Designing a minibinder against the HicA toxin

This site on HicA, the toxin of a Bacillales toxin-antitoxin system, mixes aromatic rings and leucines with lysines, arginines and small polar groups. A binder has to cover the nonpolar surface without stranding the polar groups away from water or a partner.

The target sequence is: MQPRKTREIEASLQRKGFRKSNRDHHYFVLYVDGKKTSVFTKTSHGMKEYDGLLLRNMARQLRLTIEQLYELIDCPLTLEDYIGILRDSGEI

The starting design, a helical minibinder of 88 residues, is: SVEEKLYDELFSQGMKLLDVVNEFLKAISKAKGKEKVLKQIVSFNDKVMPFVQAVDNYEKSTEFHFAALDELIKEAKEVKKSVEELLQ

Here is the predicted structure of the unmutated complex.
Amino acid sequence: MQPRKTREIEASLQRKGFRKSNRDHHYFVLYVDGKKTSVFTKTSHGMKEYDGLLLRNMARQLRLTIEQLYELIDCPLTLEDYIGILRDSGEI
Amino acid sequence: SVEEKLYDELFSQGMKLLDVVNEFLKAISKAKGKEKVLKQIVSFNDKVMPFVQAVDNYEKSTEFHFAALDELIKEAKEVKKSVEELLQ
Repeated sequence: MQPRKTREIEASLQRKGFRKSNRDHHYFVLYVDGKKTSVFTKTSHGMKEYDGLLLRNMARQLRLTIEQLYELIDCPLTLEDYIGILRDSGEI
Repeated sequence: SVEEKLYDELFSQGMKLLDVVNEFLKAISKAKGKEKVLKQIVSFNDKVMPFVQAVDNYEKSTEFHFAALDELIKEAKEVKKSVEELLQ
């Protein structure tokens, strides 16, 4: 598994509709049409890179395959694509 | 109020759970050999399972339902399931 830097992950999440919680700036919750969804993840302080099991667990939390998570982080998967995946699976 | 303090405590416990899970996953990815992996699972269980059990017991016994915490409670239950699978 290719690692990704935590800062890159956090930046991508925010571009894809996630907002930082006011109470914990590493807790990210997806908002769609201004409404909070049940989809979230949390990054860890002090971890500079995510790899292996960390990425697989994040993919599960975001309702994605590991390949789709890489596409979300690396930018081919758009916000609209992501919302489409979630709606097709009934997660939102 | 009592409700606000309770919500704050449960949210704080939820954040700690998510952090402990991430730290465990990092530690297990570096563990080499069956003995070291088992040691990490036991350590993780010691840190996480009391939180998961406390949240479950609390949910069953309280009159209050905090919709904003439902997703964290669901995550705690998924963590419990994953640990049970690893221990089999």

All structures and binding effects here are computed, so experiments might show something different.

At the start, helix 1 of the binder runs from target R23, past Y27, F40 and K42, to L53 and L54, while binder helix 3 reaches target F40, R60 and Q61. Each trial mutates the parent sequence, meaning the best design so far, and is judged against it. Mutations always refer to the binder.

Trial 1 makes E23L in helix 1, where the glutamate rests against target M47. Predicted binding after E23L is far stronger, and the mutation is kept. The leucine meets the same methionine. A nonpolar side chain may suit that neighbor better, although this contact alone does not explain so large a gain.

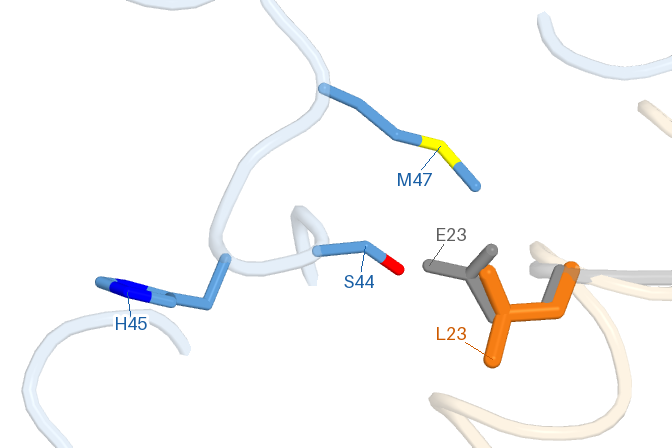
E23L beside target S44, H45 and M47, with the old side chain gray, the new one orange and target residues blue. These views use one predicted model apiece and draw its polar contacts as dashes; the discussion ignores those that don't recur across predictions.

Trial 2 combines M15I and L18F in helix 1. The methionine touches target D24, Y27 and K42, and the leucine touches Y27, F40 and K42. Once both mutations are introduced, the modelled interaction strengthens, and both are carried forward. Binder I15 retains target Y27 and K42, while F18 meets target F40, T41, K42 and Q61. The pose also shifts: binder K34 and L38 in helix 2 reach target L53, and binder L72 in helix 3 leaves target F40. The ring may fill the interface better, but neither mutation can be credited alone.

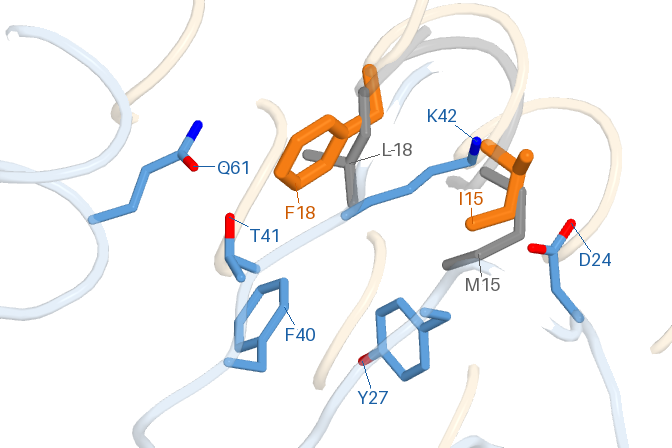
M15I and L18F among target D24, Y27, F40, T41, K42 and Q61.

Trial 3 pairs Q53Y in helix 2 with Y58K in a loop. The glutamine lies against target S38 and F40 and hydrogen-bonds to the S38 backbone, while binder Y58 grazes target R23. The binder bearing both is predicted to underperform the parent sequence, which stays. Binder Y53 keeps its neighbors without the hydrogen bond, and K58 finds no lasting partner. A lysine near target R23 may be electrostatically unfavorable, though this trial cannot separate the mutations.

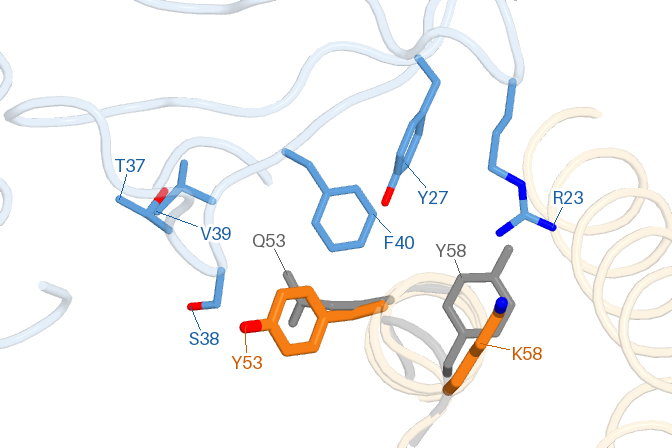
Q53Y and Y58K with target R23, Y27, S38 and F40.

Trial 4 makes M49I in helix 2, where the methionine contacts target F40 and Q61. Computed binding after M49I is far weaker, so methionine stays. The isoleucine reaches only F40, and binder F18 loses target T41 and Q61. A shorter, branched side chain probably cannot span this space or support the packing around it.

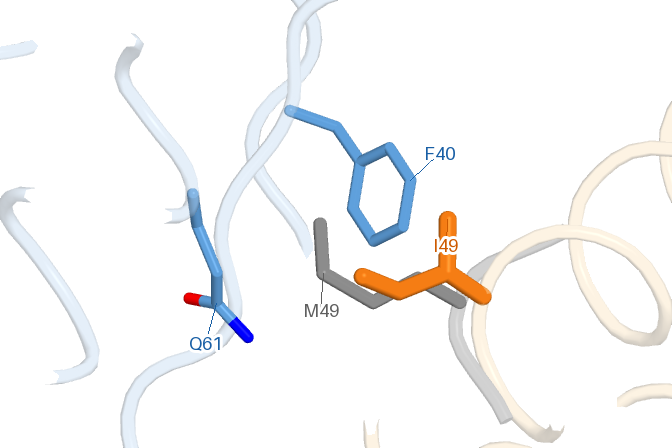
M49I beside target F40 and Q61.

Trial 5 makes I15N in helix 1, at a residue lying against target Y27 and K42. Once I15N is introduced, the predicted interaction weakens sharply, and the mutation is dropped. No reliable bound arrangement emerges, so there are no new contacts to read. A polar amide is plausibly a poor cover for the tyrosine ring and the hydrocarbon stem of the lysine.

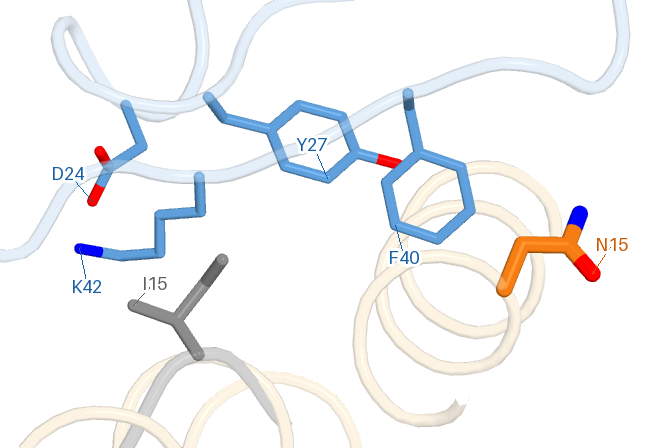
I15N, laid onto the earlier design's pose, with target D24, Y27, F40 and K42.

Trial 6 takes Q53Y alone, replacing the helix 2 glutamine that bonds to the backbone of target S38 and touches F40. This binder is predicted to perform like the parent sequence, which is retained. The tyrosine still contacts both residues, so the hydrogen bond appears dispensable. The loss in trial 3 therefore points to Y58K or to the combination.

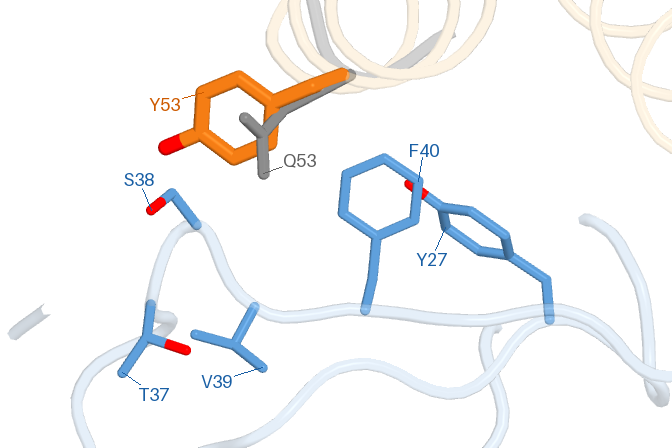
Q53Y with target Y27, T37, S38, V39 and F40.

Trial 7 combines F18D and Y58A. The helix 1 phenylalanine sits among target F40, T41, K42 and Q61, and the loop tyrosine brushes target R23. Expected binding after these mutations is weaker, and neither is kept. Binder D18 forms a salt bridge with K42 but gives up the ring's other neighbors, and A58 makes no stable contact. New hydrogen bonds from binder D19 to target H45 do not make up the difference. Lost aromatic packing is the likely cause, though F18D is not isolated.

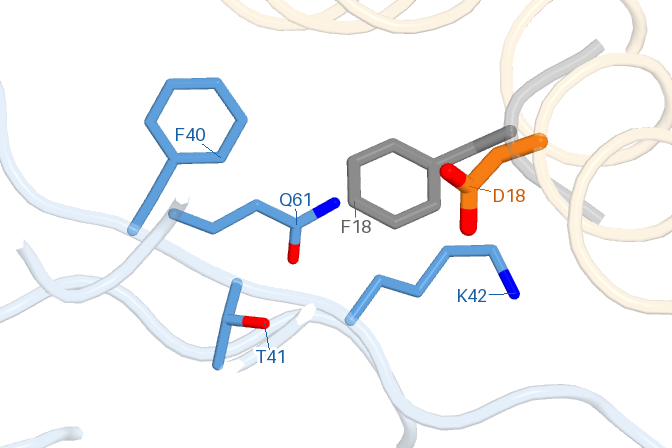
F18D among target F40, T41, K42 and Q61.

Trial 8 makes S29N in helix 1, where the serine scarcely reaches target L53. With S29N introduced, the modelled interaction persists essentially unaltered, and serine stays. The asparagine hydrogen-bonds to target D51 and the L53 backbone, perhaps only replacing bonds that water already supplies.

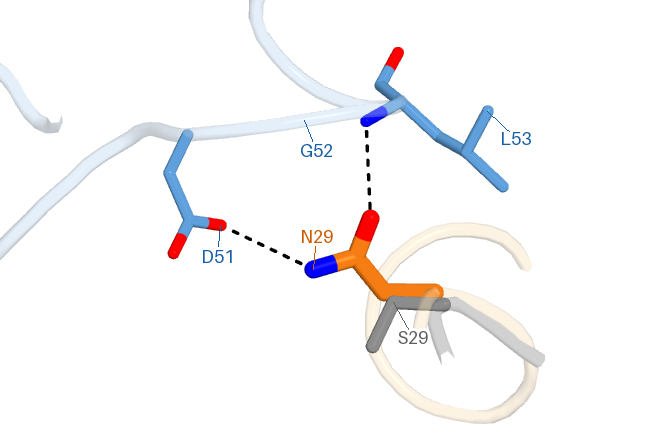
S29N beside target D51, G52 and L53.

Trial 9 pairs I15F in helix 1 with N45D in helix 2. The isoleucine contacts target Y27 and K42, and the asparagine hydrogen-bonds to target N57 and Q61. The binder bearing both falls short of the parent sequence in the prediction and is set aside. Binder F15 adds target D24, and D45 keeps its hydrogen bonds while adding a salt bridge to target R60. Elsewhere, binder Y7, F11 and F18 lose contacts, while D56 and Y58 gain hydrogen bonds. The larger ring may displace helix 1, but either mutation could be responsible.

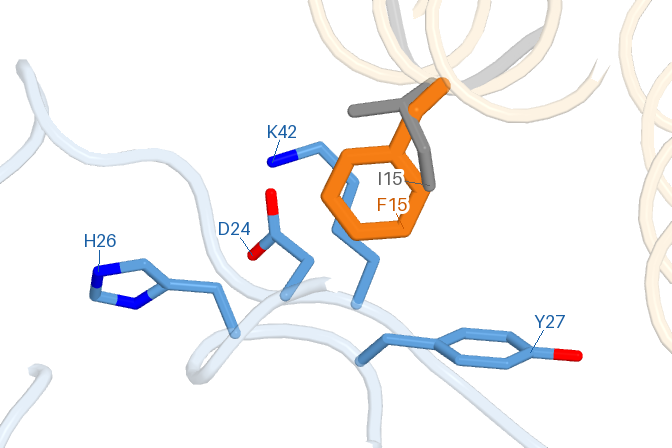
I15F with target D24, H26, Y27 and K42.

Trial 10 makes F18W, at the helix 1 position facing target F40, T41, K42 and Q61. Predicted binding after F18W is stronger, and this becomes the parent sequence. The tryptophan keeps all those neighbors and extends to target Y27, while binder Y58 gains a hydrogen bond to target R23. The broader indole probably covers the aromatic patch more completely, in keeping with the trials that place phenylalanine and aspartate here.

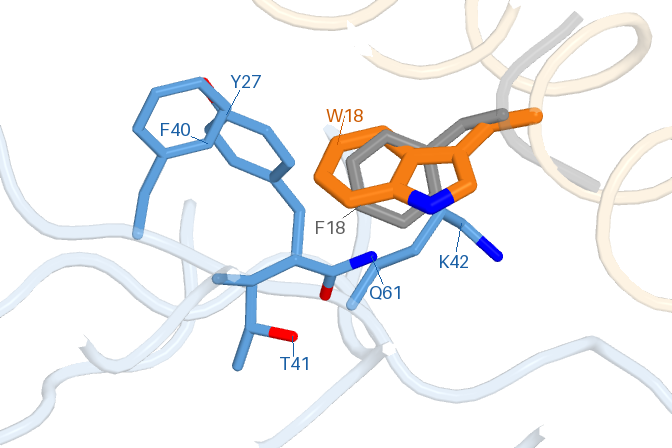
F18W among target Y27, F40, T41, K42 and Q61.

Trial 11 makes Y7F in helix 1, where the tyrosine only skims target R23. Once Y7F is introduced, the computed interaction is much the same, and tyrosine stays. The phenylalanine is equally peripheral, suggesting that the hydroxyl contributes little.

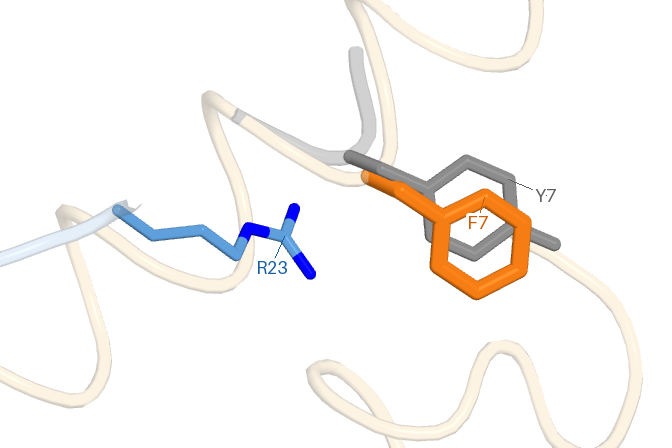
Y7F near target R23.

Trial 12 makes I28L in helix 1, at a residue resting on target L53. The binder bearing I28L is predicted to match the parent sequence and is not adopted. The leucine makes only a glancing contact with L53, so close packing from this position seems optional.

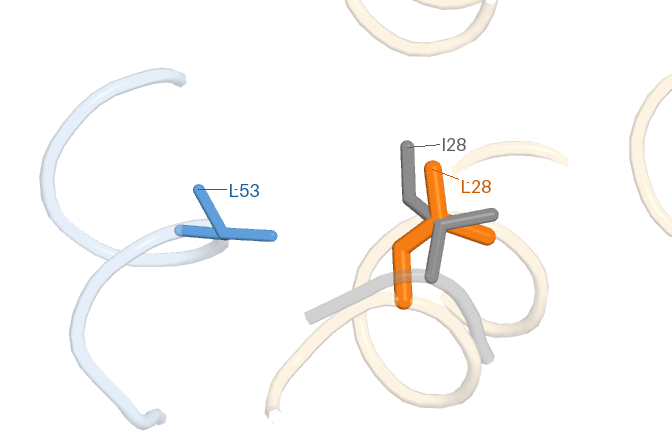
I28L beside target L53.

Trial 13 makes D8Y in helix 1, where the aspartate forms a salt bridge with target R23. Modelled binding after D8Y is about the same, and aspartate stays. The tyrosine hardly reaches the arginine. The salt bridge may be worth little because water competes for both charges.

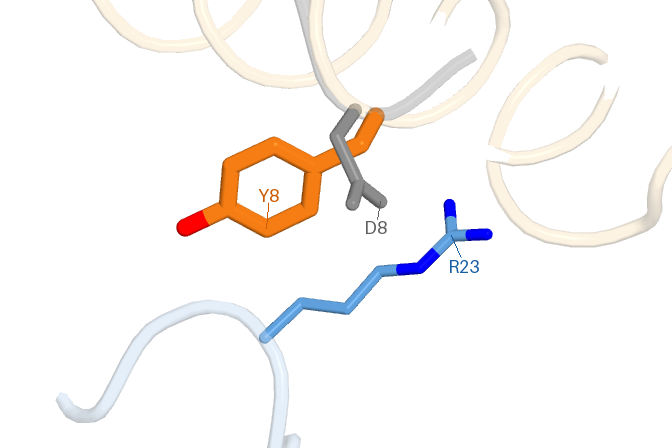
D8Y near target R23.

Trial 14 makes D19I in helix 1. This aspartate forms a salt bridge with target K42 and a hydrogen bond with target S44. Once D19I is introduced, the predicted interaction weakens greatly, and the mutation is rejected. The isoleucine merely brushes both residues and can form neither bond. Unlike binder D8, this carboxylate seems to be an anchor, perhaps because it satisfies polar groups right beside the nonpolar center of the interface.

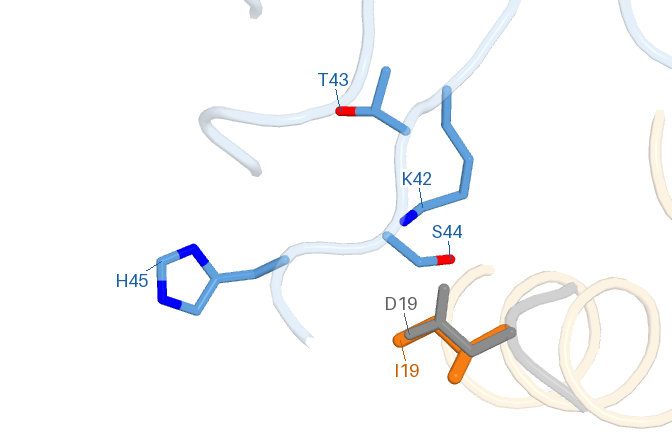
D19I with target K42, T43, S44 and H45.

Trial 15 returns to Q53Y, now alongside binder W18, with the helix 2 glutamine touching only target F40. The binder bearing Q53Y is again expected to perform like the parent sequence, so glutamine stays. The tyrosine adds contact with target S38, apparently too little to matter.

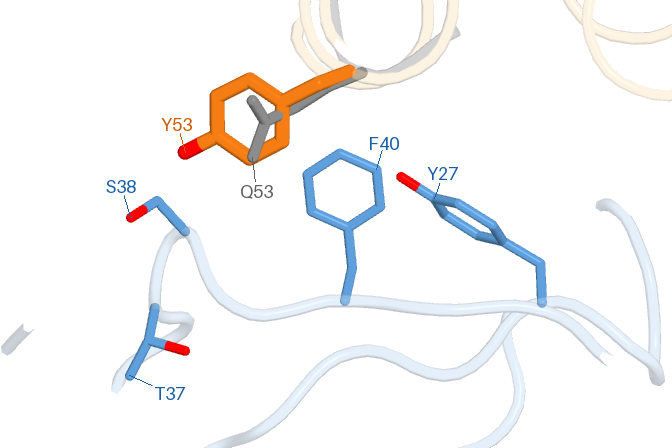
Q53Y with target Y27, T37, S38 and F40.

Trial 16 makes L25V in helix 1, where the leucine lies against target L53, L54 and N57. Computed binding after L25V is about the same, and leucine is retained. The valine loses N57, and binder I28 slips off L53. Its continued contact with both target leucines may be enough.

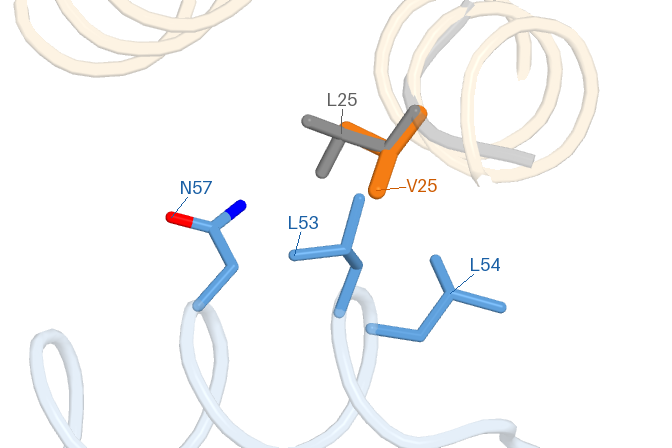
L25V beside target L53, L54 and N57.

Trial 17 makes Y58S, at the loop tyrosine that hydrogen-bonds to target R23. With Y58S introduced, the predicted interaction holds about level, and the parent sequence stands. The serine has no persistent target contact, while binder K26 picks up target M47. Tyrosine thus seems dispensable, which hints that its removal alone does not explain trials 3 and 7, although those use an earlier parent sequence.

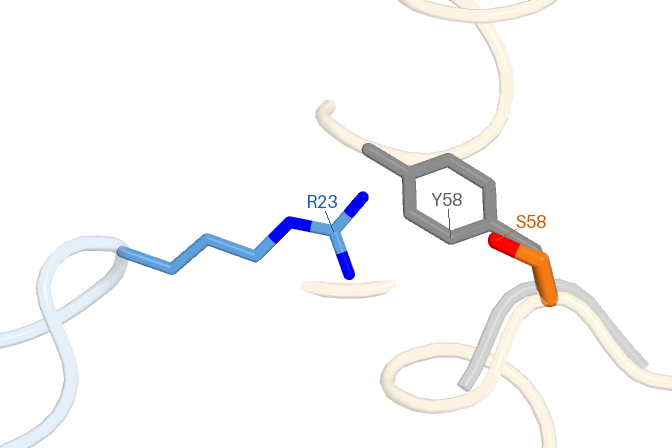
Y58S near target R23.

Trial 18 makes D46E in helix 2, where the aspartate forms a salt bridge with target R60. The binder bearing D46E performs like the parent sequence in the prediction and is not carried forward. The longer glutamate settles on no target residue, suggesting another charge pair of little net value.

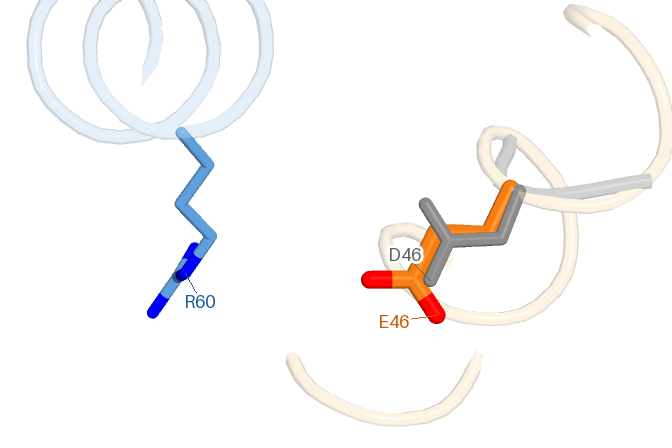
D46E near target R60.

Trial 19 combines L23E in helix 1 with L38W in helix 2. Binder L23 now only grazes target M47, and L38 rests against target L53. Predicted binding after both mutations is about the same, and neither is kept. The restored glutamate also grazes M47, while the tryptophan spreads over target L53, R56 and R60. Position 23 may matter less since the pose shifted, or a gain from W38 may offset a loss from E23.

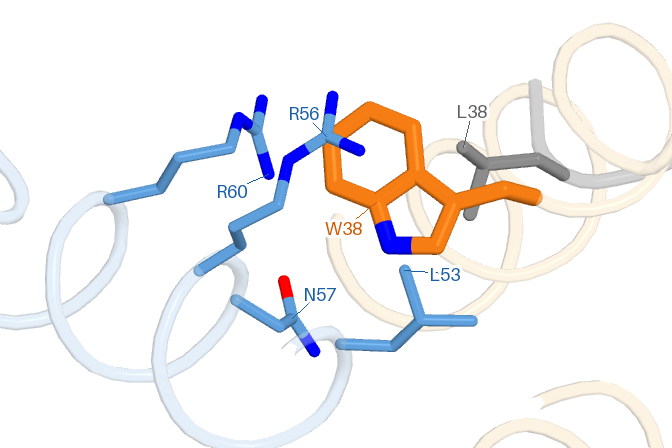
L38W with target L53, R56, N57 and R60.

The best design is that of trial 10, which differs from the start by M15I, L18W and E23L. It is predicted to bind far better than the starting design, with a confidently modelled interface.

Its sequence is: SVEEKLYDELFSQGIKLWDVVNLFLKAISKAKGKEKVLKQIVSFNDKVMPFVQAVDNYEKSTEFHFAALDELIKEAKEVKKSVEELLQ

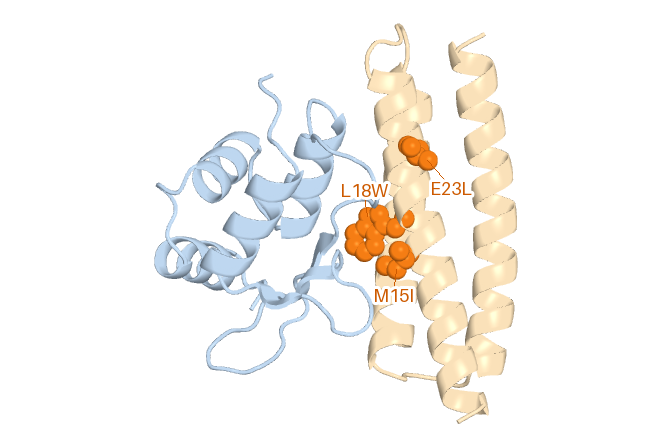
The whole final complex, with the target pale blue, the binder pale orange and the side chains that differ from the start as orange spheres.

The predictions favor a binder that covers target Y27, F40, K42 and Q61 with well-fitted nonpolar side chains from helices 1 and 2. That means a large aromatic at binder position 18, with tryptophan the best tried, a medium-sized hydrophobic residue such as isoleucine at 15, and the long, flexible methionine at 49. Beside these, they favor aspartate at 19 to pair with target K42 and S44. Leucine at binder position 23 brings a large predicted gain at the start, though its later value is uncertain.

The changes to avoid, by these predictions, are asparagine at binder position 15, isoleucine at 19 or 49, and probably aspartate at 18 and lysine at 58, along with the pairing of I15F and N45D. Binder positions 7, 8, 25, 28, 29, 46, 53 and 58 tolerate the single mutations tried, and adding or removing polar contacts at these positions changes predicted binding little.